# Side chains at the interface of a minibinder and FliJ

The target was the flagellar protein FliJ from a Gammaproteobacteria bacterium.

Target sequence: MKKSSRIQPLKNLASRHEQQAARVLGQSQTQLGQQQGRLQELFSYREEYQQRFYRHAKNGIDGAQLQAYQSFIQQLDEAIRQQRRQVDQSAQTCHTVTAQWREKHIRTQVLDKTIQRLQVNEERQAEKIQQREIDDRAGKRHYSTLE

Starting binder sequence: MTLEEKKALLAELKRQKQELEDKLAVVREESRRSGDPMPDAKRDLKLPIYKLQVEIMSTTFEVKAMEQ

A model of the two together, with the target as the first chain:
């Protein structure tokens, strides 16, 4: 068995591990995007609520309306703080998984280059053997002929 | 939009918000009983509740302005 063929299963396993890591990375990127989108929604609701309240408040408000406004702003601010923590967690997971994928990718590349190098050497050895056989036949043509 | 149409809109927004709050209460009870915090389920219900609260506040002010 050729040396390159003995190493091929190691490369196939490394490639499968890289593909698994790539799927996990894709999932983490999707989760981060979703968490960022949810944070933007909360900022949008807070801004819209504040702008609409201010517009209406120009015509006068009572203390109950002001307290309801302040209470809801506090609810939104707490939700924003909680969602920022989720974004931070998702970003950290994405960073960790990217590093894990990179390690698997590098191993696959190393094994692939090793196989390529061995295959080149194996071809060169095969060419040397073939050329010697051609040279031997050329020099022995006269004596080897059978009918 | 007429005052009566605006009041009907306000009533519908409140009904929708209450429906979501009822679903959120169910999720909170499941979370308590199971020990699972269920953060995604709670959040997916809270976001539309927040949106409805913004609309309800604005519509409430508009109804009050039309009654004066």
């Amino acid at each position: 068995m050729k040396k390159s063929s003995r190493i091929q299963p190691l490369k196939n396993l490394a490639s499968r591990h890289e593909q698994q890591a790539a799927r996990v990375l894709g999932q983490s990127q999707t989760q981060l995007g979703q968490q960022q989108g949810r944070l933007q929604e909360l900022f949008s609701y807070r801004e819209e609520y504040q702008q609409r309240f201010y517009r209406h408040a120009k015509n006068g408000i009572d203390g109950a309306q002001l307290q309801a406004y302040q209470s809801f702003i506090q609810q939104l601010d707490e939700a924003i703080r909680q969602q920022r923590r989720q974004v931070d967690q998702s970003a950290q997971t994405c960073h960790t998984v990217t590093a894990q994928w990179r390690e698997k990718h590098i191993r696959t590349q190393v094994l692939d280059k090793t196989i390529q190098r061995l295959q080149v050497n194996e071809e060169r050895q095969a060419e040397k053997i073939q050329q010697r056989e051609i040279d031997d036949r050329a020099g022995k043509r006269h004596y080897s002929t059978l009918e | 939009m007429t005052l009566e149409e605006k009041k009907a809109l306000l009533a519908e927004l409140k009904r929708q918000k209450q429906e979501l709050e009822d679903k959120l209460a169910v999720v909170r009870e499941e979370s308590r009983r199971s020990g699972d915090p269920m953060p995604d389920a709670k959040r997916d219900l809270k976001l539309p509740i927040y949106k409805l609260q913004v609309e309800i506040m604005s519509t409430t002010f508009e109804v009050k302005a039309m009654e004066q």

All structures and binding changes described here were predicted by computation, and none was observed experimentally.

## The aromatic stretch around target Tyr49 and Phe53

The first variant put valine in place of binder Phe61 and was expected to reduce affinity sharply. In the starting design, which served as the baseline, this phenylalanine projected from the binder's second helix and rested against target Phe53, His56, Ile61 and Gln65. Valine reached only His56. It is hydrophobic too, but it was probably too short to replace the ring in this design. The edit was dropped.

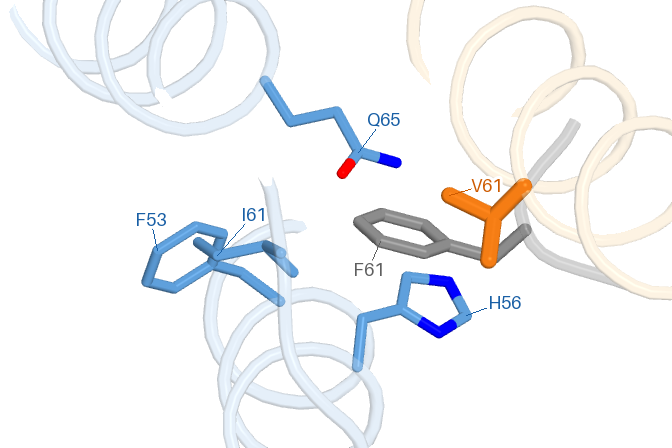
Valine in place of binder Phe61, with the old side chain in gray, the new one in orange, and target Phe53, His56, Ile61 and Gln65 in blue. Here and below, any dashes link polar atoms that lie close in one sampled model; the text follows the consensus of the predictions, so the two can differ.

Histidine in place of binder Val54 was also expected to reduce affinity by a large margin. The valine, on the same helix, lay against target Glu48, Tyr49 and Arg52. The histidine could not be placed with confidence, so there were no reliable new contacts to compare. A polar ring may have been a poor match for a spot lined by a tyrosine and the carbon stems of charged side chains. Valine stayed in the baseline.

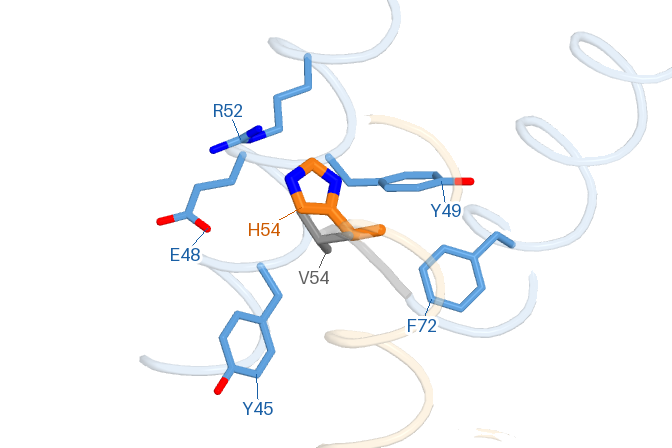
Histidine in place of binder Val54, shown with target Tyr45, Glu48, Tyr49, Arg52 and Phe72.

With tyrosine in place of binder Met57, affinity was expected to fall. The flexible methionine had touched target Tyr49, Arg52 and Phe53, whereas tyrosine kept the aromatic partners and lost Arg52. Nearby, binder Val54 gained contact with target Phe72, and binder Phe61 lost contact with target Phe53. A rigid ring carrying a hydroxyl may have been harder to accommodate here, and the edit was not kept.

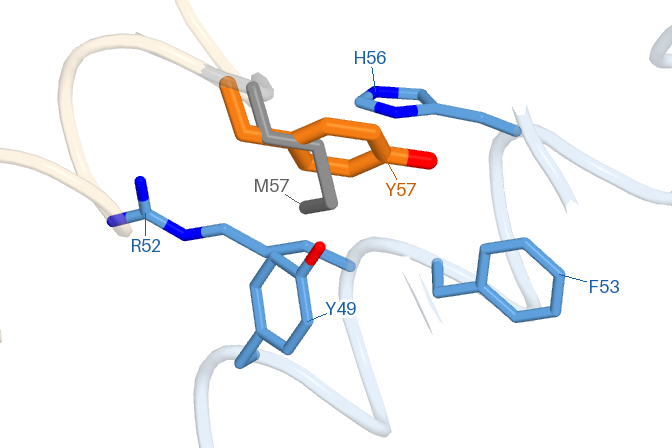
Tyrosine in place of binder Met57, beside target Tyr49, Arg52, Phe53 and His56.

Isoleucine in place of binder Val54 was expected to enhance affinity. It preserved the valine's contacts with target Glu48, Tyr49 and Arg52 and also reached target Tyr45. Isoleucine branches close to the backbone as valine does, but has an extra carbon. It plausibly filled a little more space against the tyrosines without the change in shape and polarity that histidine had brought. This variant became the baseline.

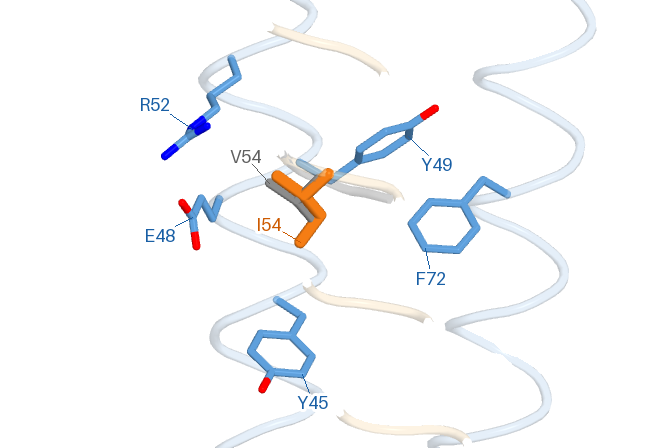
Isoleucine in place of binder Val54, among target Tyr45, Glu48, Tyr49, Arg52 and Phe72.

Putting isoleucine in place of binder Tyr50 left predicted affinity about the same. The tyrosine sat in the middle of the interface, against target Leu42, Tyr45, Phe72, Leu76 and Ala79. Isoleucine held on to Tyr45, Phe72 and Leu76, while binder Leu47 gained contact with target Glu41 and binder Ser58 formed a hydrogen bond to target Arg52. Those gains may have offset the smaller footprint, or the retained hydrophobic contacts may have been sufficient. The baseline kept Tyr50.

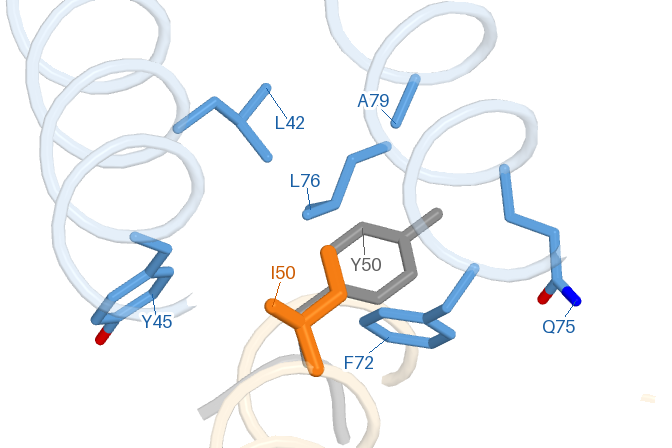
Isoleucine in place of binder Tyr50, with target Leu42, Tyr45, Phe72, Gln75, Leu76 and Ala79.

## The ends of the interface, near target Gln35 and His56

Tryptophan in place of binder Asp40 was expected to make little difference to affinity. Near the beginning of the second helix, the aspartate had formed a salt bridge with target Arg38. Tryptophan gave that up and leaned on target Gln31 and Gln35. Salt bridges near solvent often contribute little because water competes for both charges, so the new packing could have been an even exchange. The edit was not carried forward.

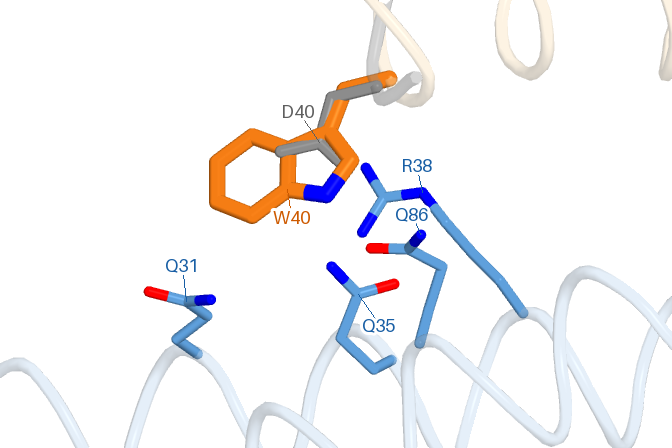
Tryptophan in place of binder Asp40, near target Gln31, Gln35, Arg38 and Gln86.

At the opposite end of the helix, tyrosine in place of binder Phe61 was expected to reduce affinity. The new ring still met target His56 and Gln65, but no longer touched the hydrophobic target residues Phe53 and Ile61. A hydroxyl is costly to bury without a hydrogen-bonding partner, which may have shifted the ring away from them in this baseline. Phenylalanine was retained.

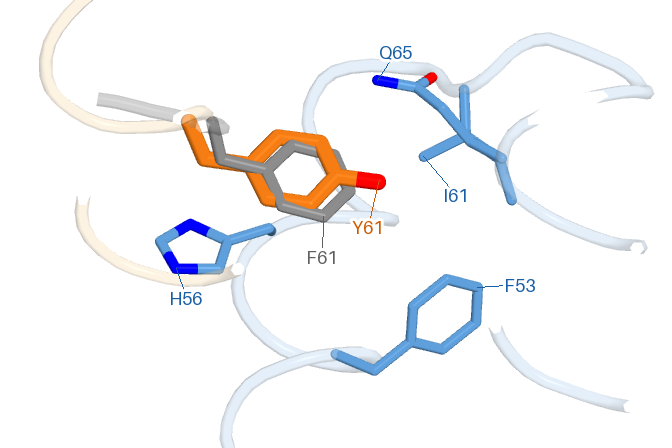
Tyrosine in place of binder Phe61, alongside target Phe53, His56, Ile61 and Gln65.

A variant with asparagine in place of binder Asp40 was expected to enhance affinity. The salt bridge to target Arg38 gave way to a hydrogen bond with target Gln35, and binder Leu47 picked up contact with target Glu41. Asparagine is about the size of aspartate, but its neutral amide can both donate and accept hydrogen bonds. Since tryptophan had also removed the charge without a predicted gain, the benefit probably came from the fit of a small polar group. Asn40 joined Ile54 in the baseline.

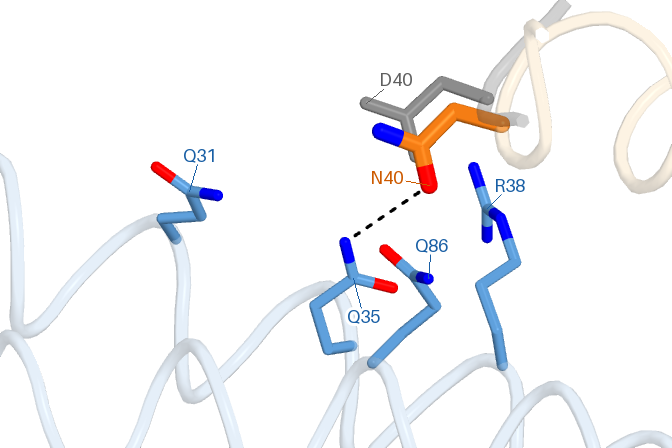
Asparagine in place of binder Asp40, shown with target Gln31, Gln35, Arg38 and Gln86.

Next door, lysine in place of binder Ala41 had essentially no effect on expected affinity. Neither residue made a lasting contact with the target. Consecutive side chains on a helix point about a hundred degrees apart, so the neighbor of an interface residue can easily miss the target altogether. Alanine stayed.

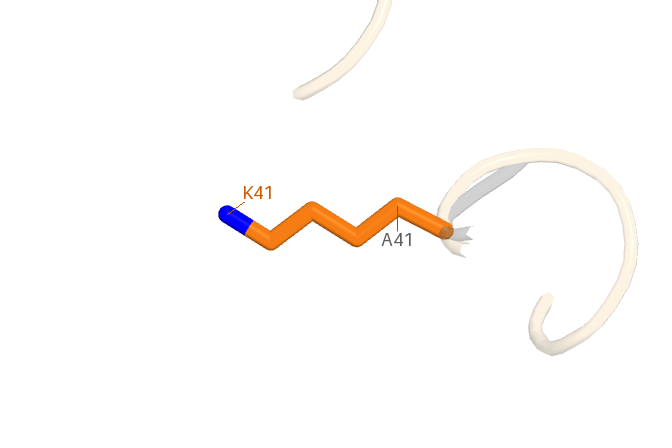
Lysine in place of binder Ala41, with no target residue near enough to be drawn.

Leucine in place of binder Met57 was expected to reduce affinity. It touched the same target residues as methionine, namely Tyr49, Arg52 and Phe53, while binder Ser58 switched its hydrogen bond from target His56 to target Arg52. The contacts did not clearly explain the loss. Branched leucine may have fitted less comfortably than the slender methionine, which remained in the baseline.

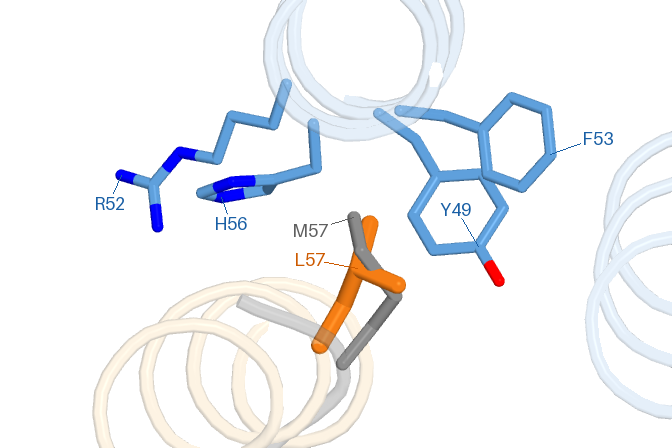
Leucine in place of binder Met57, beside target Tyr49, Arg52, Phe53 and His56.

## The patch around target Arg38 and the scaffold behind the interface

Predicted affinity held steady with lysine in place of binder Arg28. This position lay on the first helix, and neither side chain engaged the target consistently. The edit preserved both the positive charge and a long side chain suited to a helix, so it probably changed little that the target could sense. It was not adopted.

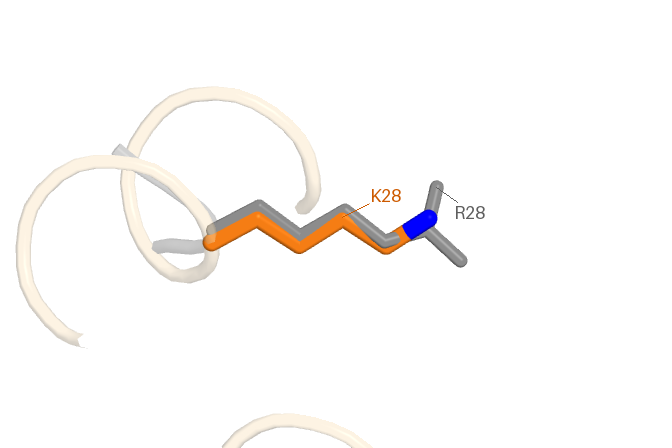
Lysine in place of binder Arg28, with the target too distant to appear.

Methionine in place of binder Arg43, on the second helix, was expected to enhance affinity. In the baseline, the arginine formed hydrogen bonds with target Gln35 and Gln83, but it also lay against target Arg38, bringing like charges together. Methionine gave up the hydrogen bonds and settled against target Arg38, Leu42, Ala79 and Gln83. Target Arg38 also gained a hydrogen bond and packing from binder Asn40, as well as contact with binder Leu47.

The likely explanation was relief of charge repulsion together with better hydrophobic packing, although this edit could not separate those effects. Met43 was carried forward with Asn40 and Ile54.

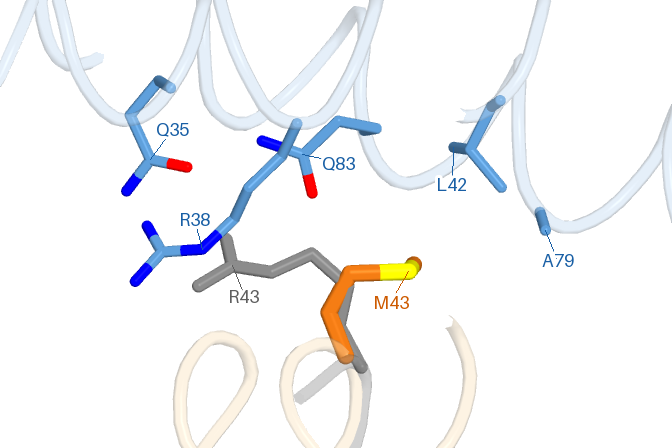
Methionine in place of binder Arg43, among target Gln35, Arg38, Leu42, Ala79 and Gln83.

Glutamate in place of binder Asp36 was expected to leave affinity much as it was. The residue sat in the loop between the helices and had no stable contact with the target before or after the edit. Lengthening the acidic side chain apparently brought no partner within reach, and the baseline kept aspartate.

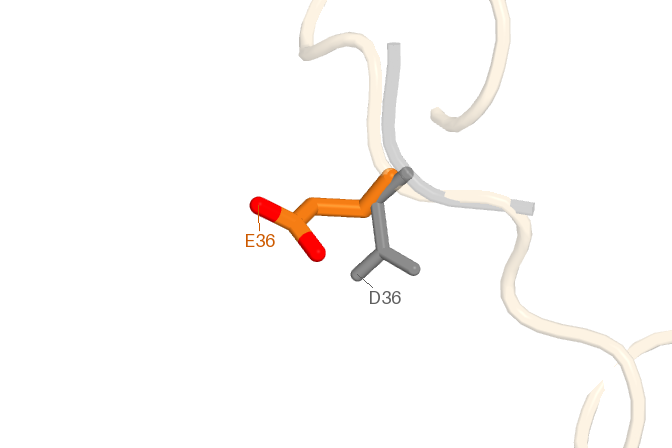
Glutamate in place of binder Asp36, with no target residue close enough to show.

## The rims by target Ile61 and Gln86

Tyrosine in place of binder Phe61 was tried again, on the baseline that now included Asn40 and Met43, and this time affinity was expected to stay about level. The ring lost target Ile61 as before, but kept target Phe53 along with His56 and Gln65. Binder Ser58 also gained a hydrogen bond to target Arg52. These differences may have softened the earlier penalty, but the variant did not displace the baseline.

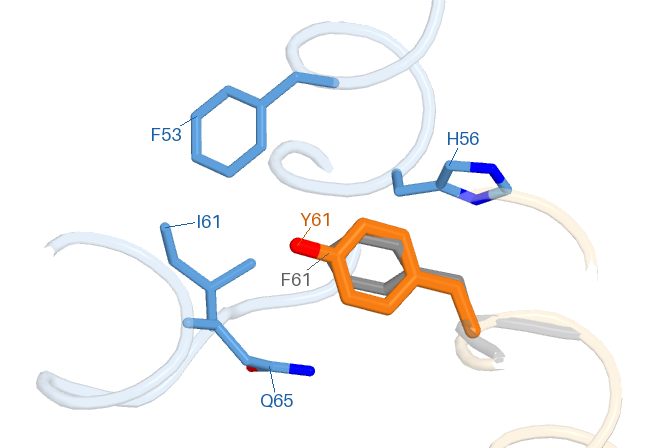
Tyrosine in place of binder Phe61, shown against target Phe53, His56, Ile61 and Gln65.

No real change in affinity was predicted for valine in place of binder Pro39. Both residues, at the start of the second helix, touched target Gln86. Binder Met43 lost its contact with target Ala79, and binder Lys46 lost a hydrogen bond to target Gln82, which suggested that neither interaction was essential. Proline was kept.

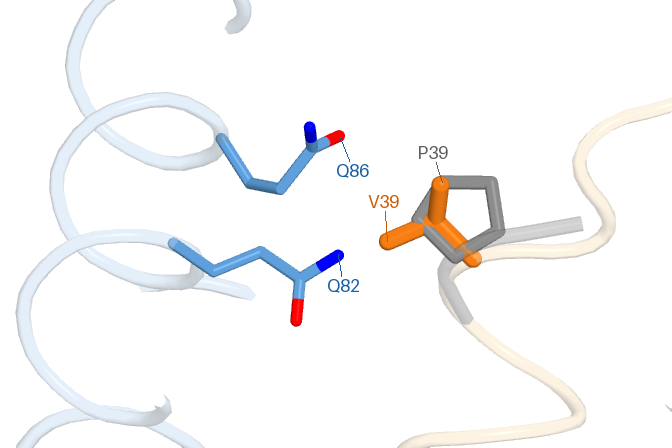
Valine in place of binder Pro39, near target Gln82 and Gln86.

Serine in place of binder Asn40 was expected to be roughly neutral for affinity. Its hydroxyl maintained the hydrogen bonds to target Gln35 and Arg38, though the shorter side chain no longer packed against Arg38. This supported the idea that a small, uncharged hydrogen-bonding group mattered more here than the amide itself. Asparagine remained in the baseline.

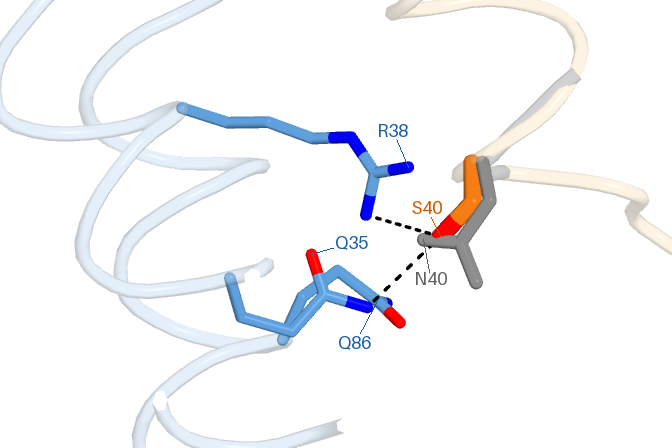
Serine in place of binder Asn40, with target Gln35, Arg38 and Gln86.

## The surface near target His56 and the binder's supporting helix

With phenylalanine in place of binder Met57, expected affinity was about unchanged. The ring kept target Tyr49, Arg52 and Phe53 and added target His56. Around it, binder Ile54 gained target Phe72, binder Ser58 moved its hydrogen bond from target His56 to Arg52, and binder Phe61 lost target Phe53.

Similar shifts had accompanied tyrosine or leucine at this position, so those shifts alone could not account for the earlier predicted losses. Phenylalanine may have compensated through its wider contact, although the baseline had also changed in the meantime. Methionine stayed.

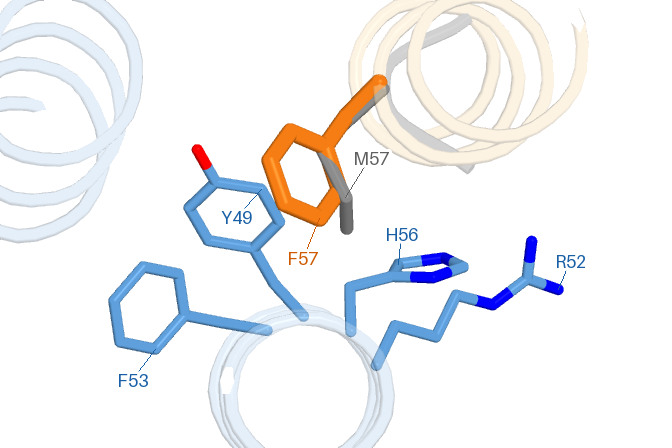
Phenylalanine in place of binder Met57, beside target Tyr49, Arg52, Phe53 and His56.

Valine in place of binder Phe61, repeated on the current baseline, was expected to have little effect on affinity. Once again it touched only target His56, giving up target Phe53, Ile61 and Gln65, but now binder Met57 also reached His56. That small gain hardly explained the contrast with the large predicted loss in the starting design. The edits accumulated elsewhere may have made the binder less dependent on this ring. Phe61 was retained.

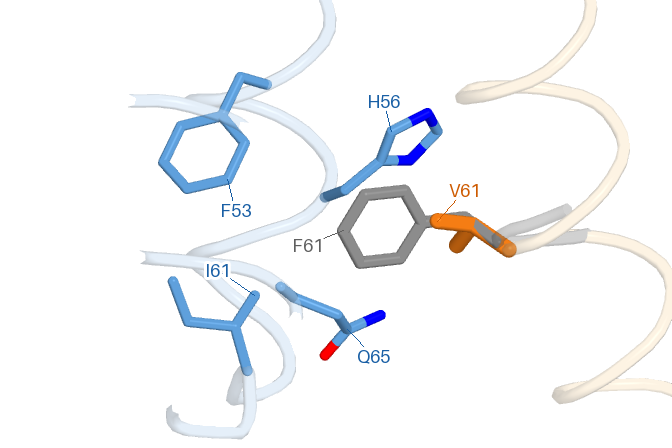
Valine in place of binder Phe61, alongside target Phe53, His56, Ile61 and Gln65.

Lysine in place of binder Arg15 was expected neither to enhance nor to reduce affinity appreciably. On the first helix, both side chains lacked any persistent contact with the target, and the charge was conserved. The baseline kept arginine.

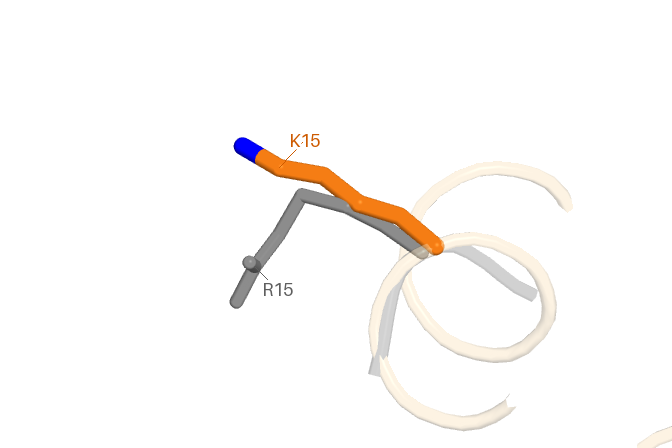
Lysine in place of binder Arg15, with no target residue within drawing range.

## The interface as a whole

The best design carried asparagine in place of Asp40, methionine in place of Arg43 and isoleucine in place of Val54. Together these binder edits were expected to enhance affinity greatly over the starting design, and the interface was predicted with confidence.

Final binder sequence: MTLEEKKALLAELKRQKQELEDKLAVVREESRRSGDPMPNAKMDLKLPIYKLQIEIMSTTFEVKAMEQ

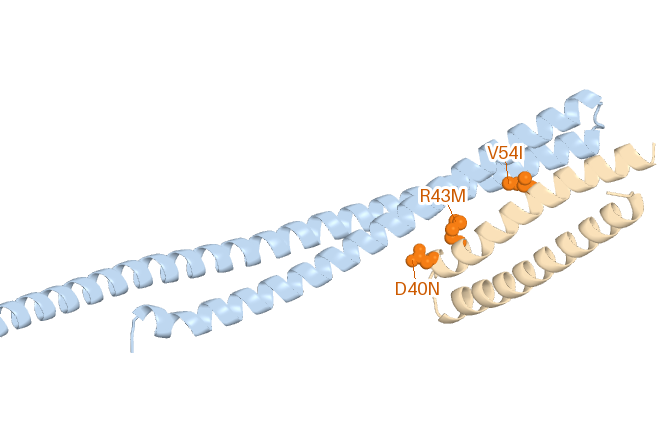
The final complex, with the target in pale blue, the binder in pale orange and the side chains that differ from the start as orange spheres.

The predictions favored a binder that laid a largely hydrophobic helical face along FliJ, made up of Met43, Leu47, Tyr50, Ile54, Met57 and Phe61. Polar contacts flanked it: binder Asp44 and Glu55 formed salt bridges with target Arg38 and Arg52, respectively, while binder Lys46 and Ser58 formed hydrogen bonds with target Gln82 and His56. Those polar binder residues and Leu47 were never edited, so their individual importance remained untested.

Near target Arg38, the predictions favored a small, neutral hydrogen-bonding residue at binder position 40, either asparagine or serine, and a flexible nonpolar side chain over a positive one at position 43. In the center, binder position 50 accepted tyrosine or isoleucine, while position 54 did best with isoleucine and poorly with histidine. Methionine or phenylalanine suited binder position 57, where leucine and tyrosine were the choices to avoid on the baselines tested. Phenylalanine was the most dependable residue at binder position 61, since valine and tyrosine matched it only after other parts of the interface had changed. Edits at positions that did not touch the target brought no predicted gain in affinity.